# Mutating a minibinder against uroporphyrinogen-III synthase

The target is uroporphyrinogen-III synthase from Stappiaceae.

Target sequence: MEAPLLEFRSCPPASFGLQTVAALAVTSRRSVAVLSHHTEIELLRKLTVFAVGEATAGACRSAGFKRVFTAGGDLEALANLVCSHKAEISGRQLLYPAAADRAGDLVGLLAKMDIECRLSVVYAMEPVAGFPVDALSAVRQRRTDRILVYSRRTAEVLQDLIVSEGLEHNFSGLPVYAISQQAAEPISKMMKVHVADAPNEKALLDLALAEC

Starting binder: MDRDTPPASLPDYVYLVLRHPERPVVARNYEDEDGDAERLHIDVRDRADPDVDRRAEFTVDADGEIEFVAPNISEDEAREIARESGYGDLLRRS

Modelled complex:
């Protein structure tokens, strides 16, 4: 049972200030979705786009972006790809429409390469107000056997909801399996957490499903 | 190690593995990268034989055709698990 703990909120600026922008960098399909509904979309489509990976690049092409380059799937690869096109950007900015909450520092990586990158927050993933009804029911009825955790952010929200809704008793004794040490950290004081050997879903499931 | 595309976005959920009297079960739905097909992965561990890795996959293509692959569990058992996990409607034939 998936228990969503974060909600998507679109929050782009009214204007991106595109006069100073030479190109775009995107690291999420969610950013592309926000751009595709923006009033400046016709201007945005004319810009070169550097996508972090194939899923994001595909979303850009489907949204009608004319010139899309695809990196190898991580921020260092994206920064290197942008750097190989530095002459195209020189004298202007790379616009980075991104989440409010980010796992890396693309702006910092590009600054080391003398590329001006302007972050523009276009969406946020916000904590839910309470547990989803079905998830809360399963926990209260002791139908939950164990919990899988995929990110630090959702682990933080899980801890906050357990405390704010007074569910410490319902969650005590439930083992937690986290995809990484970073994902485990927020809840490790409250719950017994096991961390996967590698930060991927196969390793997490192999660990979580091996125990009775 | 540079293998797979890292997640473009952070996961927005935690997963509650529900009690099952005989086995722990996880059922996960995936779309492929282009959104052309959906895949329901079912991972099962038998409490009586925890060393047996049981997996089932349903692939639903763009035409609504369903393919089932499971070397170690029956299609009927896999469909029951999918229904219990909230994916019953995904596996209806159109």
């Amino acid at each position: 049972m998936e228990a969503p703990l974060l909600e998507f909120r679109s929050c782009p600026p009214a204007s991106f200030g595109l006069q100073t922008v030479a190109a775009l960098a995107v690291t999420s399909r969610r950013s592309v979705a926000v751009l595709s509904h923006h009033t400046e979309i016709e201007l945005l489509r004319k810009l070169t786009v550097f996508a972090v990976g194939e899923a994001t690049a595909g979303a850009c092409r489907s949204a009608g972006f004319k010139r899309v380059f695809t990196a190898g799937g991580d921020l260092e690869a994206l920064a290197n790809l942008v750097c190989s096109h530095k002459a195209e950007i020189s004298g202007r900015q790379l616009l980075y429409p991104a989440a409010a909450d980010r796992a890396g520092d693309l702006v910092g990586l590009l600054a080391k390469m003398d590329i001006e990158c302007r972050l523009s927050v276009v969406y946020a993933m916000e904590p839910v107000a309470g547990f989803p009804v079905d998830a809360l029911s399963a926990v209260r009825q002791r139908r939950t056997d164990r919990i899988l955790v995929y990110s630090r952010r959702t682990a933080e929200v899980l801890q906050d909801l357990i405390v704010s809704e007074g569910l410490e008793h319902n969650f005590s004794g439930l083992p937690v399996y986290a995809i990484s040490q970073q994902a485990a950290e927020p809840i490790s004081k409250m719950m017994k957490v096991h961390v996967a050997d590698a930060p991927n879903e196969k390793a997490l499931l192999d660990l979580a499903l091996a125990e009775c | 190690m540079d293998r797979d595309t890292p997640p473009a976005s952070l996961p927005d959920y935690v997963y509650l593995v529900l009690r099952h009297p005989e086995r722990p079960v996880v059922a996960r739905n995936y779309e492929d990268e282009d959104g052309d097909a959906e895949r329901l992965h079912i991972d099962v561990r038998d409490r009586a034989d925890p060393d047996v890795d049981r997996r089932a996959e349903f692939t639903v293509d763009a035409d609504g055709e369903i393919e089932f692959v499971a070397p170690n569990i029956s299609e009927d058992e896999a469909r029951e698990i999918a229904r219990e996990s909230g994916y019953g409607d995904l596996l209806r034939r159109s």

Every structure and outcome here is a computed prediction, plausible but never checked by measurement.

## 1. Quick sanity check on T5N+R55K: predicted gain, loss or wash?

A wash. Binder loop position 5 makes no lasting target contact as either residue. R55, on the binder's fourth strand, forms a salt bridge with target D206 but also sits near the like-charged K202, whereas lysine only grazes D206. Binder Y30 also loses contact with target E201. These peripheral contacts seem to matter little, and the starting binder remains the working design.

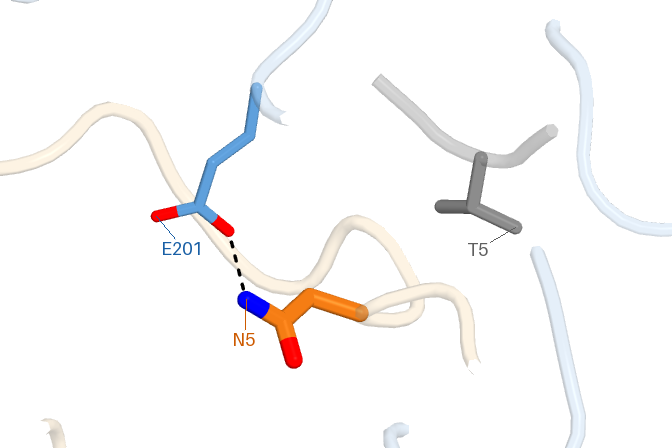
T5N near target E201, with the old binder laid onto the new pose; close-ups show old side chains in gray, new ones in orange and target residues in blue. Throughout, dashed lines are the polar contacts of just the one model drawn; only those that persist from model to model count as bonds in the text.

## 2. Does Y13G+V26L raise, lower or preserve predicted binding?

It lowers it, and the model cannot place the variant reliably. Y13, on the binder's first strand, rests against target E2 and Y150. V26, on the second, meets target L148, L205 and L209. Glycine removes a side chain and loosens a strand, while leucine may crowd the hydrophobic patch, so either could be responsible.

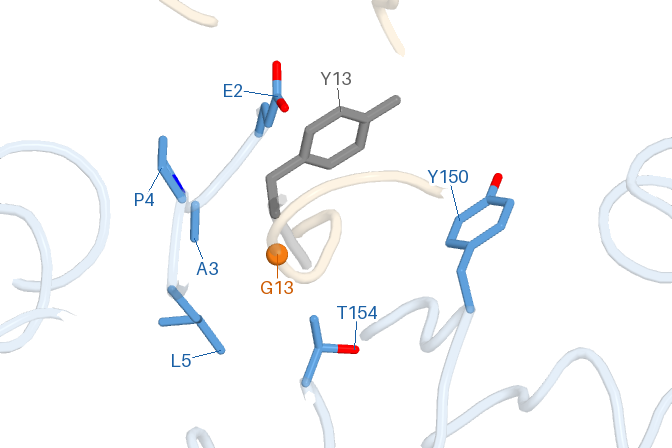
Y13G with target residues including E2 and Y150.

## 3. If I introduce D12R+R19Y, does predicted binding go down?

Yes, sharply, leaving no trustworthy pose. These loop residues flank the binder's first strand, and each makes a salt bridge: D12 with target R30, and R19 with target D145. Arginine at 12 would face a like charge, and tyrosine at 19 has no charge to offer. Both changes could hurt.

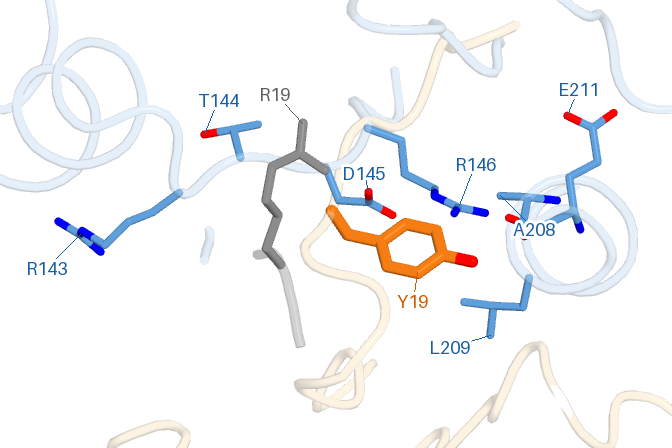
R19Y, laid onto the earlier pose, near target R143 and D145.

## 4. Up, down or flat: predicted binding after Y15Q+R19Q?

Down, with the binding mode uncertain. Binder Y15 lies against target M1, E2 and L148 and hydrogen-bonds to the backbone of M1. Glutamine can make hydrogen bonds, but it offers neither a broad ring at 15 nor a positive charge at 19 for target D145.

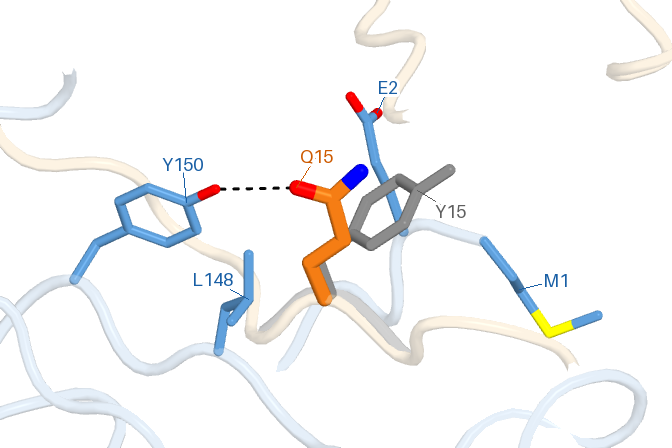
Y15Q among target M1, E2, L148 and Y150.

## 5. Quick check on A8R+V17L: predicted gain, loss or wash?

A loss, and no convincing complex emerges. Binder A8, in a loop, only brushes target T27. Binder V17 is more involved, bonding through its backbone to target D145 and R146 while its side chain meets R146 and L148. Valine's branching near the backbone suits a strand, so leucine may fit less well, though the added arginine could also contribute.

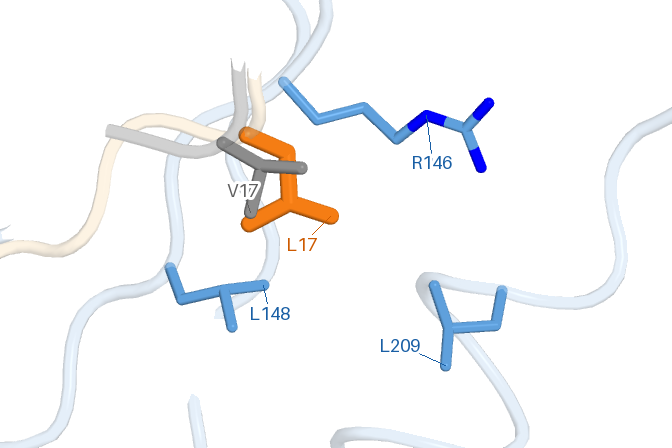
V17L beside target R146, L148 and L209.

## 6. Does S9A+R19K raise, lower or preserve predicted binding?

It preserves it. Binder loop position 9 has no persistent target contact before or after. K19 keeps arginine's hydrogen bonds to the backbone of target R142 and R143 and still touches D145, although the salt bridge is gone. That bridge therefore looks dispensable, at least with another long, positive side chain in place. The working design stays unchanged.

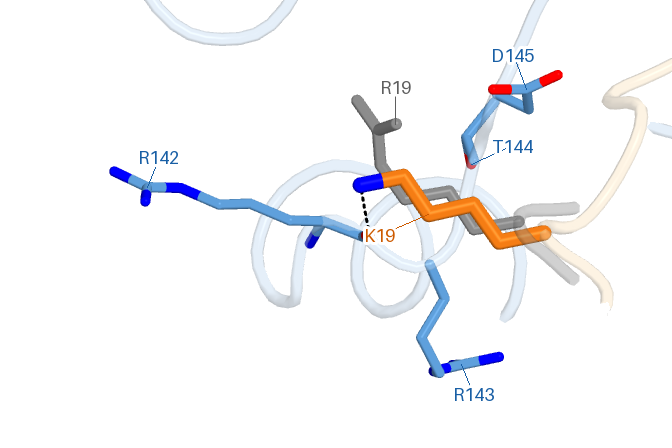
R19K alongside target R142, R143, T144 and D145.

## 7. If I introduce D12I+Y15M, does predicted binding go down?

Yes, it drops, and the model settles on no dependable arrangement. Isoleucine at binder position 12 cannot pair with the charge of target R30. Methionine keeps position 15 hydrophobic but lacks the flat ring that covers target E2 and L148 and the hydroxyl that can reach M1. Their effects cannot be separated.

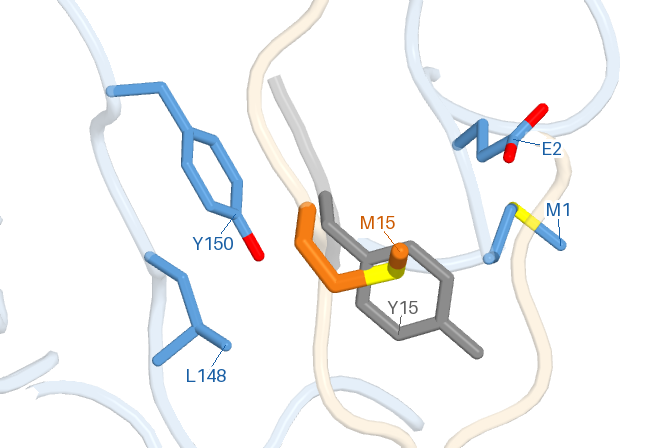
Y15M with target M1, E2, L148 and Y150.

## 8. Up, down or flat: predicted binding after Y13G+D43P?

Far down, without a credible pose. Binder D43 sits on the third strand, against target L205 and L209. Proline there removes a backbone hydrogen-bond donor and may distort the binder's sheet. Y13G also appeared in the milder loss of variant 2, which hints that the proline adds damage of its own.

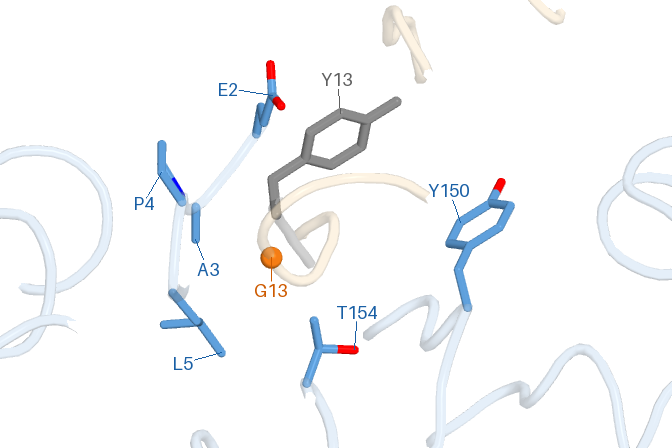
Y13G near target E2, A3, P4 and Y150.

## 9. Sanity check on A8Q+R28N: predicted gain, loss or wash?

A loss, with the binder's placement unresolved. R28, on its second strand, hydrogen-bonds to target Y150 and forms a salt bridge with E201. Asparagine is neutral and probably too short to do the same. That seems a likelier cause than the change at the lightly engaged A8, though neither is tested alone.

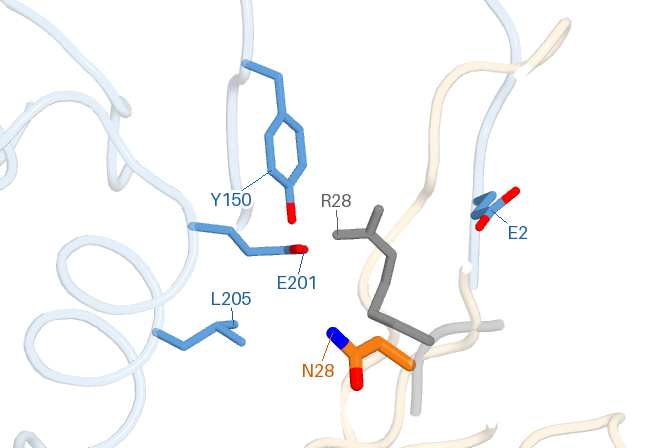
R28N, laid onto the earlier pose, near target Y150, E201 and L205.

## 10. Does L16Q+L18Y raise, lower or preserve predicted binding?

It lowers it greatly, and no reliable pose remains. Binder L16, on the first strand, nestles among target M1, A3, A135, T144 and I147, a mostly nonpolar pocket where glutamine's amide would be costly to bury. Binder L18 touches only target M1, and a bulkier tyrosine there may add strain.

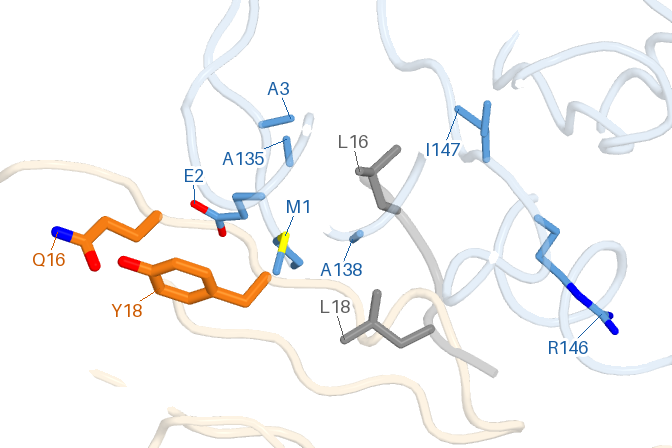
L16Q+L18Y, laid onto the earlier pose, with target M1, A3, A135 and I147.

## 11. If I introduce A8F+L16R, does predicted binding go down?

Yes, steeply, and the model cannot dock the variant with any certainty. Phenylalanine adds bulk to the binder loop near target T27. The stronger suspect is arginine at 16, which would push a charge into leucine's pocket with no acidic partner among the residues lining it.

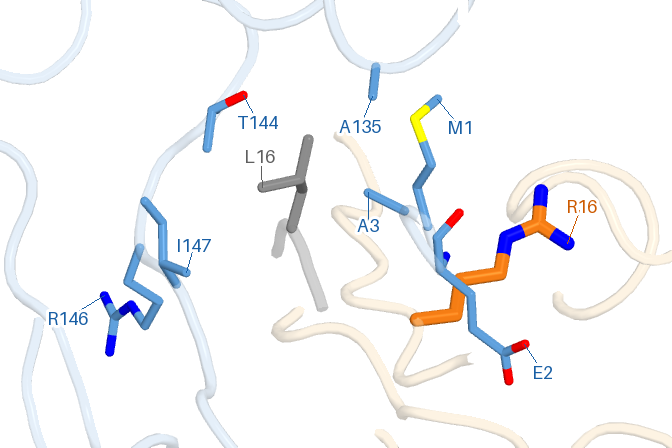
L16R, laid onto the earlier pose, among target M1, A3, A135 and I147.

## 12. Up, down or flat: predicted binding after D12S+L16A?

Far down, with the pose again in doubt. Serine gives up the binder's charge pairing with target R30. Alanine keeps position 16 nonpolar but would leave much of the pocket empty. Together with variants 10 and 11, this suggests that the site needs size as well as hydrophobicity.

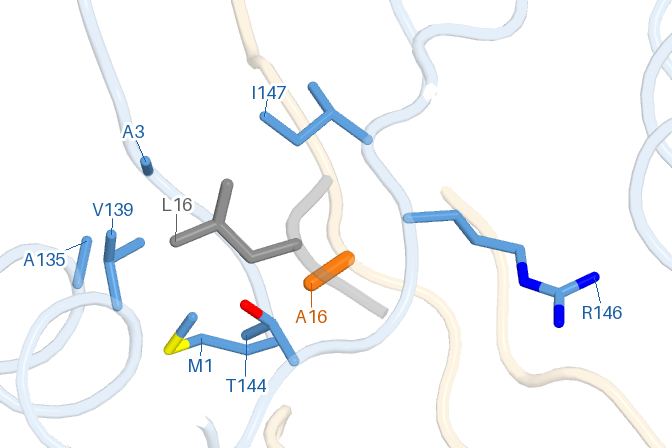
L16A facing target A135, V139, T144 and I147.

## 13. Quick check on Y13R+V14I: predicted gain, loss or wash?

A large gain. On the binder's first strand, R13 trades tyrosine's packing against target E2 and Y150 for a salt bridge with E2. I14 keeps valine's backbone bond to target A3 and its contact with L5, and the larger side chain now also packs against A3, I147 and L158.

The neighbors adjust too: binder P11 gains a backbone hydrogen bond to target S151, L16 reaches V139, and Y15 exchanges M1 for Y150. Charge pairing and fuller hydrophobic packing both plausibly help, but neither mutation is isolated. This variant becomes the working design.

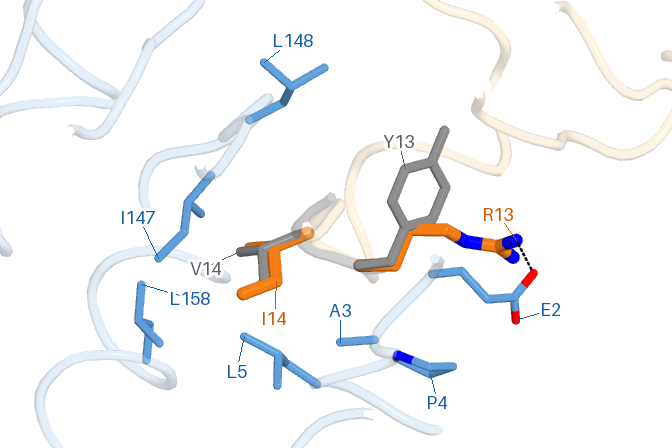
Y13R+V14I with target E2, A3, L5, I147 and L158.

## 14. Does R3S+R28P raise, lower or preserve predicted binding?

It lowers it severely, and the complex becomes uncertain. Binder R3, in the opening loop, has no stable target contact to lose. R28 now pairs with target E201 and leans on L205. Proline would remove that salt bridge and could disrupt the second strand, making it the likelier cause.

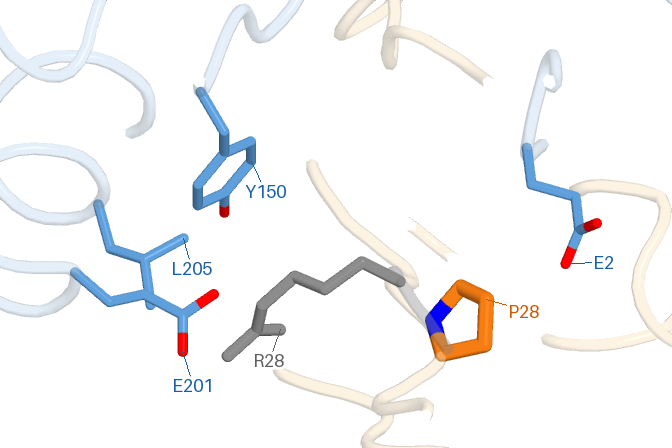
R28P, laid onto the earlier pose, beside target Y150, E201 and L205.

## 15. If I introduce L16A+D43G, does predicted binding go down?

Yes, by a wide margin, with no believable pose. Binder D43 now only skims target L205 and L209, though glycine could still destabilize its strand. Alanine at 16 would again underfill the pocket, now formed by target A135, V139, T144 and I147. The improved strand does not rescue this pair.

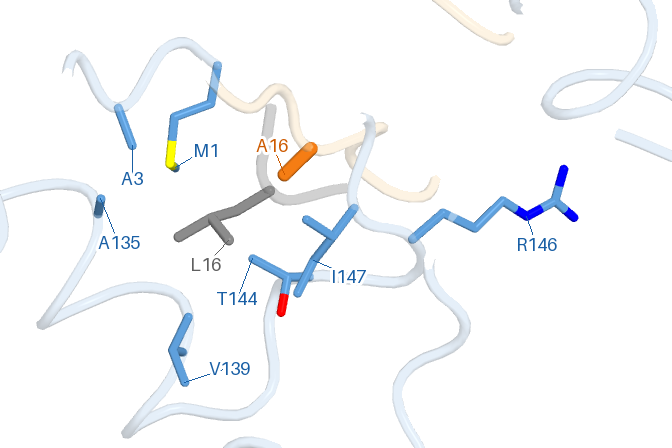
L16A with target A135, V139, T144 and I147.

## 16. Up, down or flat: predicted binding after D12M+Y15L?

Far down. Binder M12 retains the backbone bonds to target L5 and L6 and adds packing against L6, E7 and M125. Binder L15 touches E2, L148 and Y150, just as tyrosine did. Elsewhere, binder V17 slips off target L148 and R28 off L205, while other contacts form. These shifts do not readily explain so large a drop, and the working design stands.

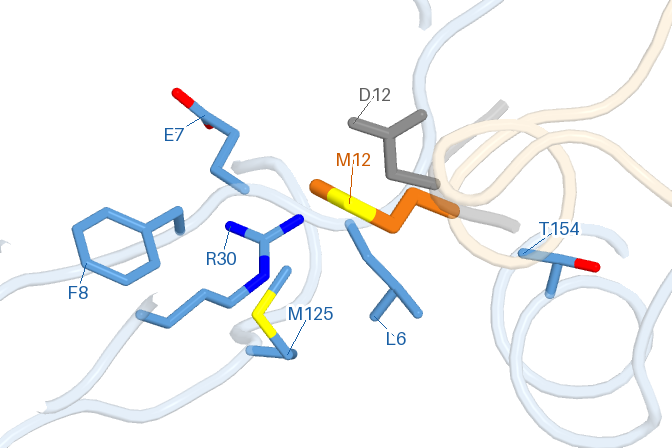
D12M near target L6, E7, R30 and M125.

## 17. Sanity check on L10A+H20N: predicted gain, loss or wash?

A gain. Both positions lie in binder loops. A10 still touches target Y150, as leucine did, while N20 gives up histidine's faint contact with target D145. Farther away, binder E33 picks up target A55, and V25 loses a backbone bond to R146. The contacts offer no clear reason for the improvement, but both mutations join the working design.

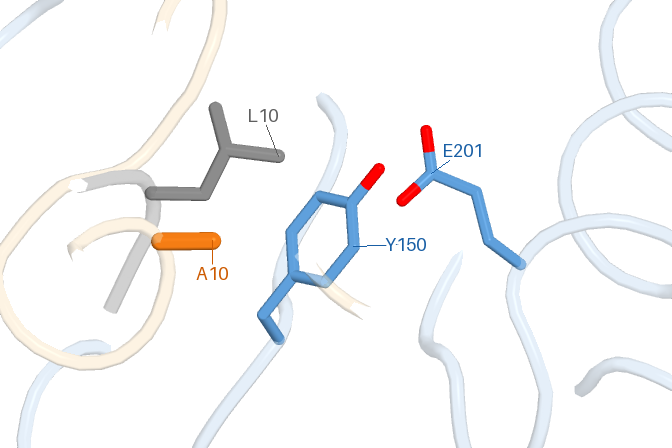
L10A with target Y150 and E201.

## What the target wants

The best design carries L10A+Y13R+V14I+H20N. It is predicted to bind far better than the starting binder, and the model is confident in its interface.

Final binder: MDRDTPPASAPDRIYLVLRNPERPVVARNYEDEDGDAERLHIDVRDRADPDVDRRAEFTVDADGEIEFVAPNISEDEAREIARESGYGDLLRRS

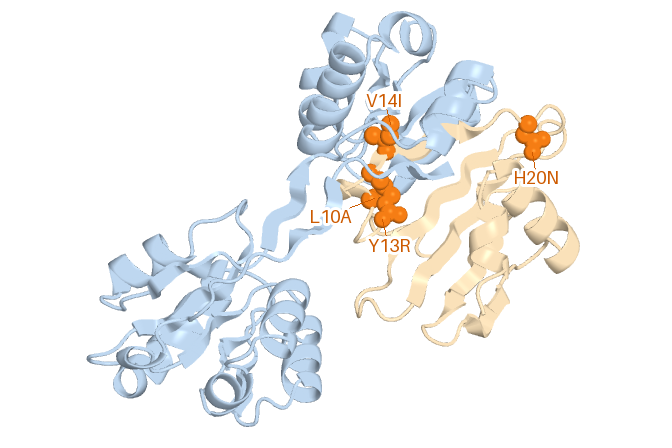
The final complex, with the target in pale blue, the binder in pale orange and the changed side chains as orange spheres.

The predictions favor a binder whose residues 12 to 19 run between two target segments, making backbone hydrogen bonds with M1 to L6 on one side and R143 to L148 on the other. Along that stretch, they favor arginine at 13 for target E2, together with isoleucine at 14 for the hydrophobic surface of L5, F131, I147 and L158. Leucine at 16 suits the pocket around target A135, V139 and I147. Tyrosine at 15, valine at 17 and aspartate at 12 are best retained, and either arginine or lysine appears to serve at 19.

On the binder's second strand, the preferred design keeps V26 against target L205 and L209, and R28 paired with E201. Binder positions 5, 9 and 55 tolerate the modest changes tried.

The predictions argue against small, polar or charged residues at 16, losing the ring at 15 or the positive charge at 19 or 28, and putting glycine or proline into the strands. Because every mutation comes with a partner, these preferences are inferences, and the most consistently supported is keeping leucine at 16.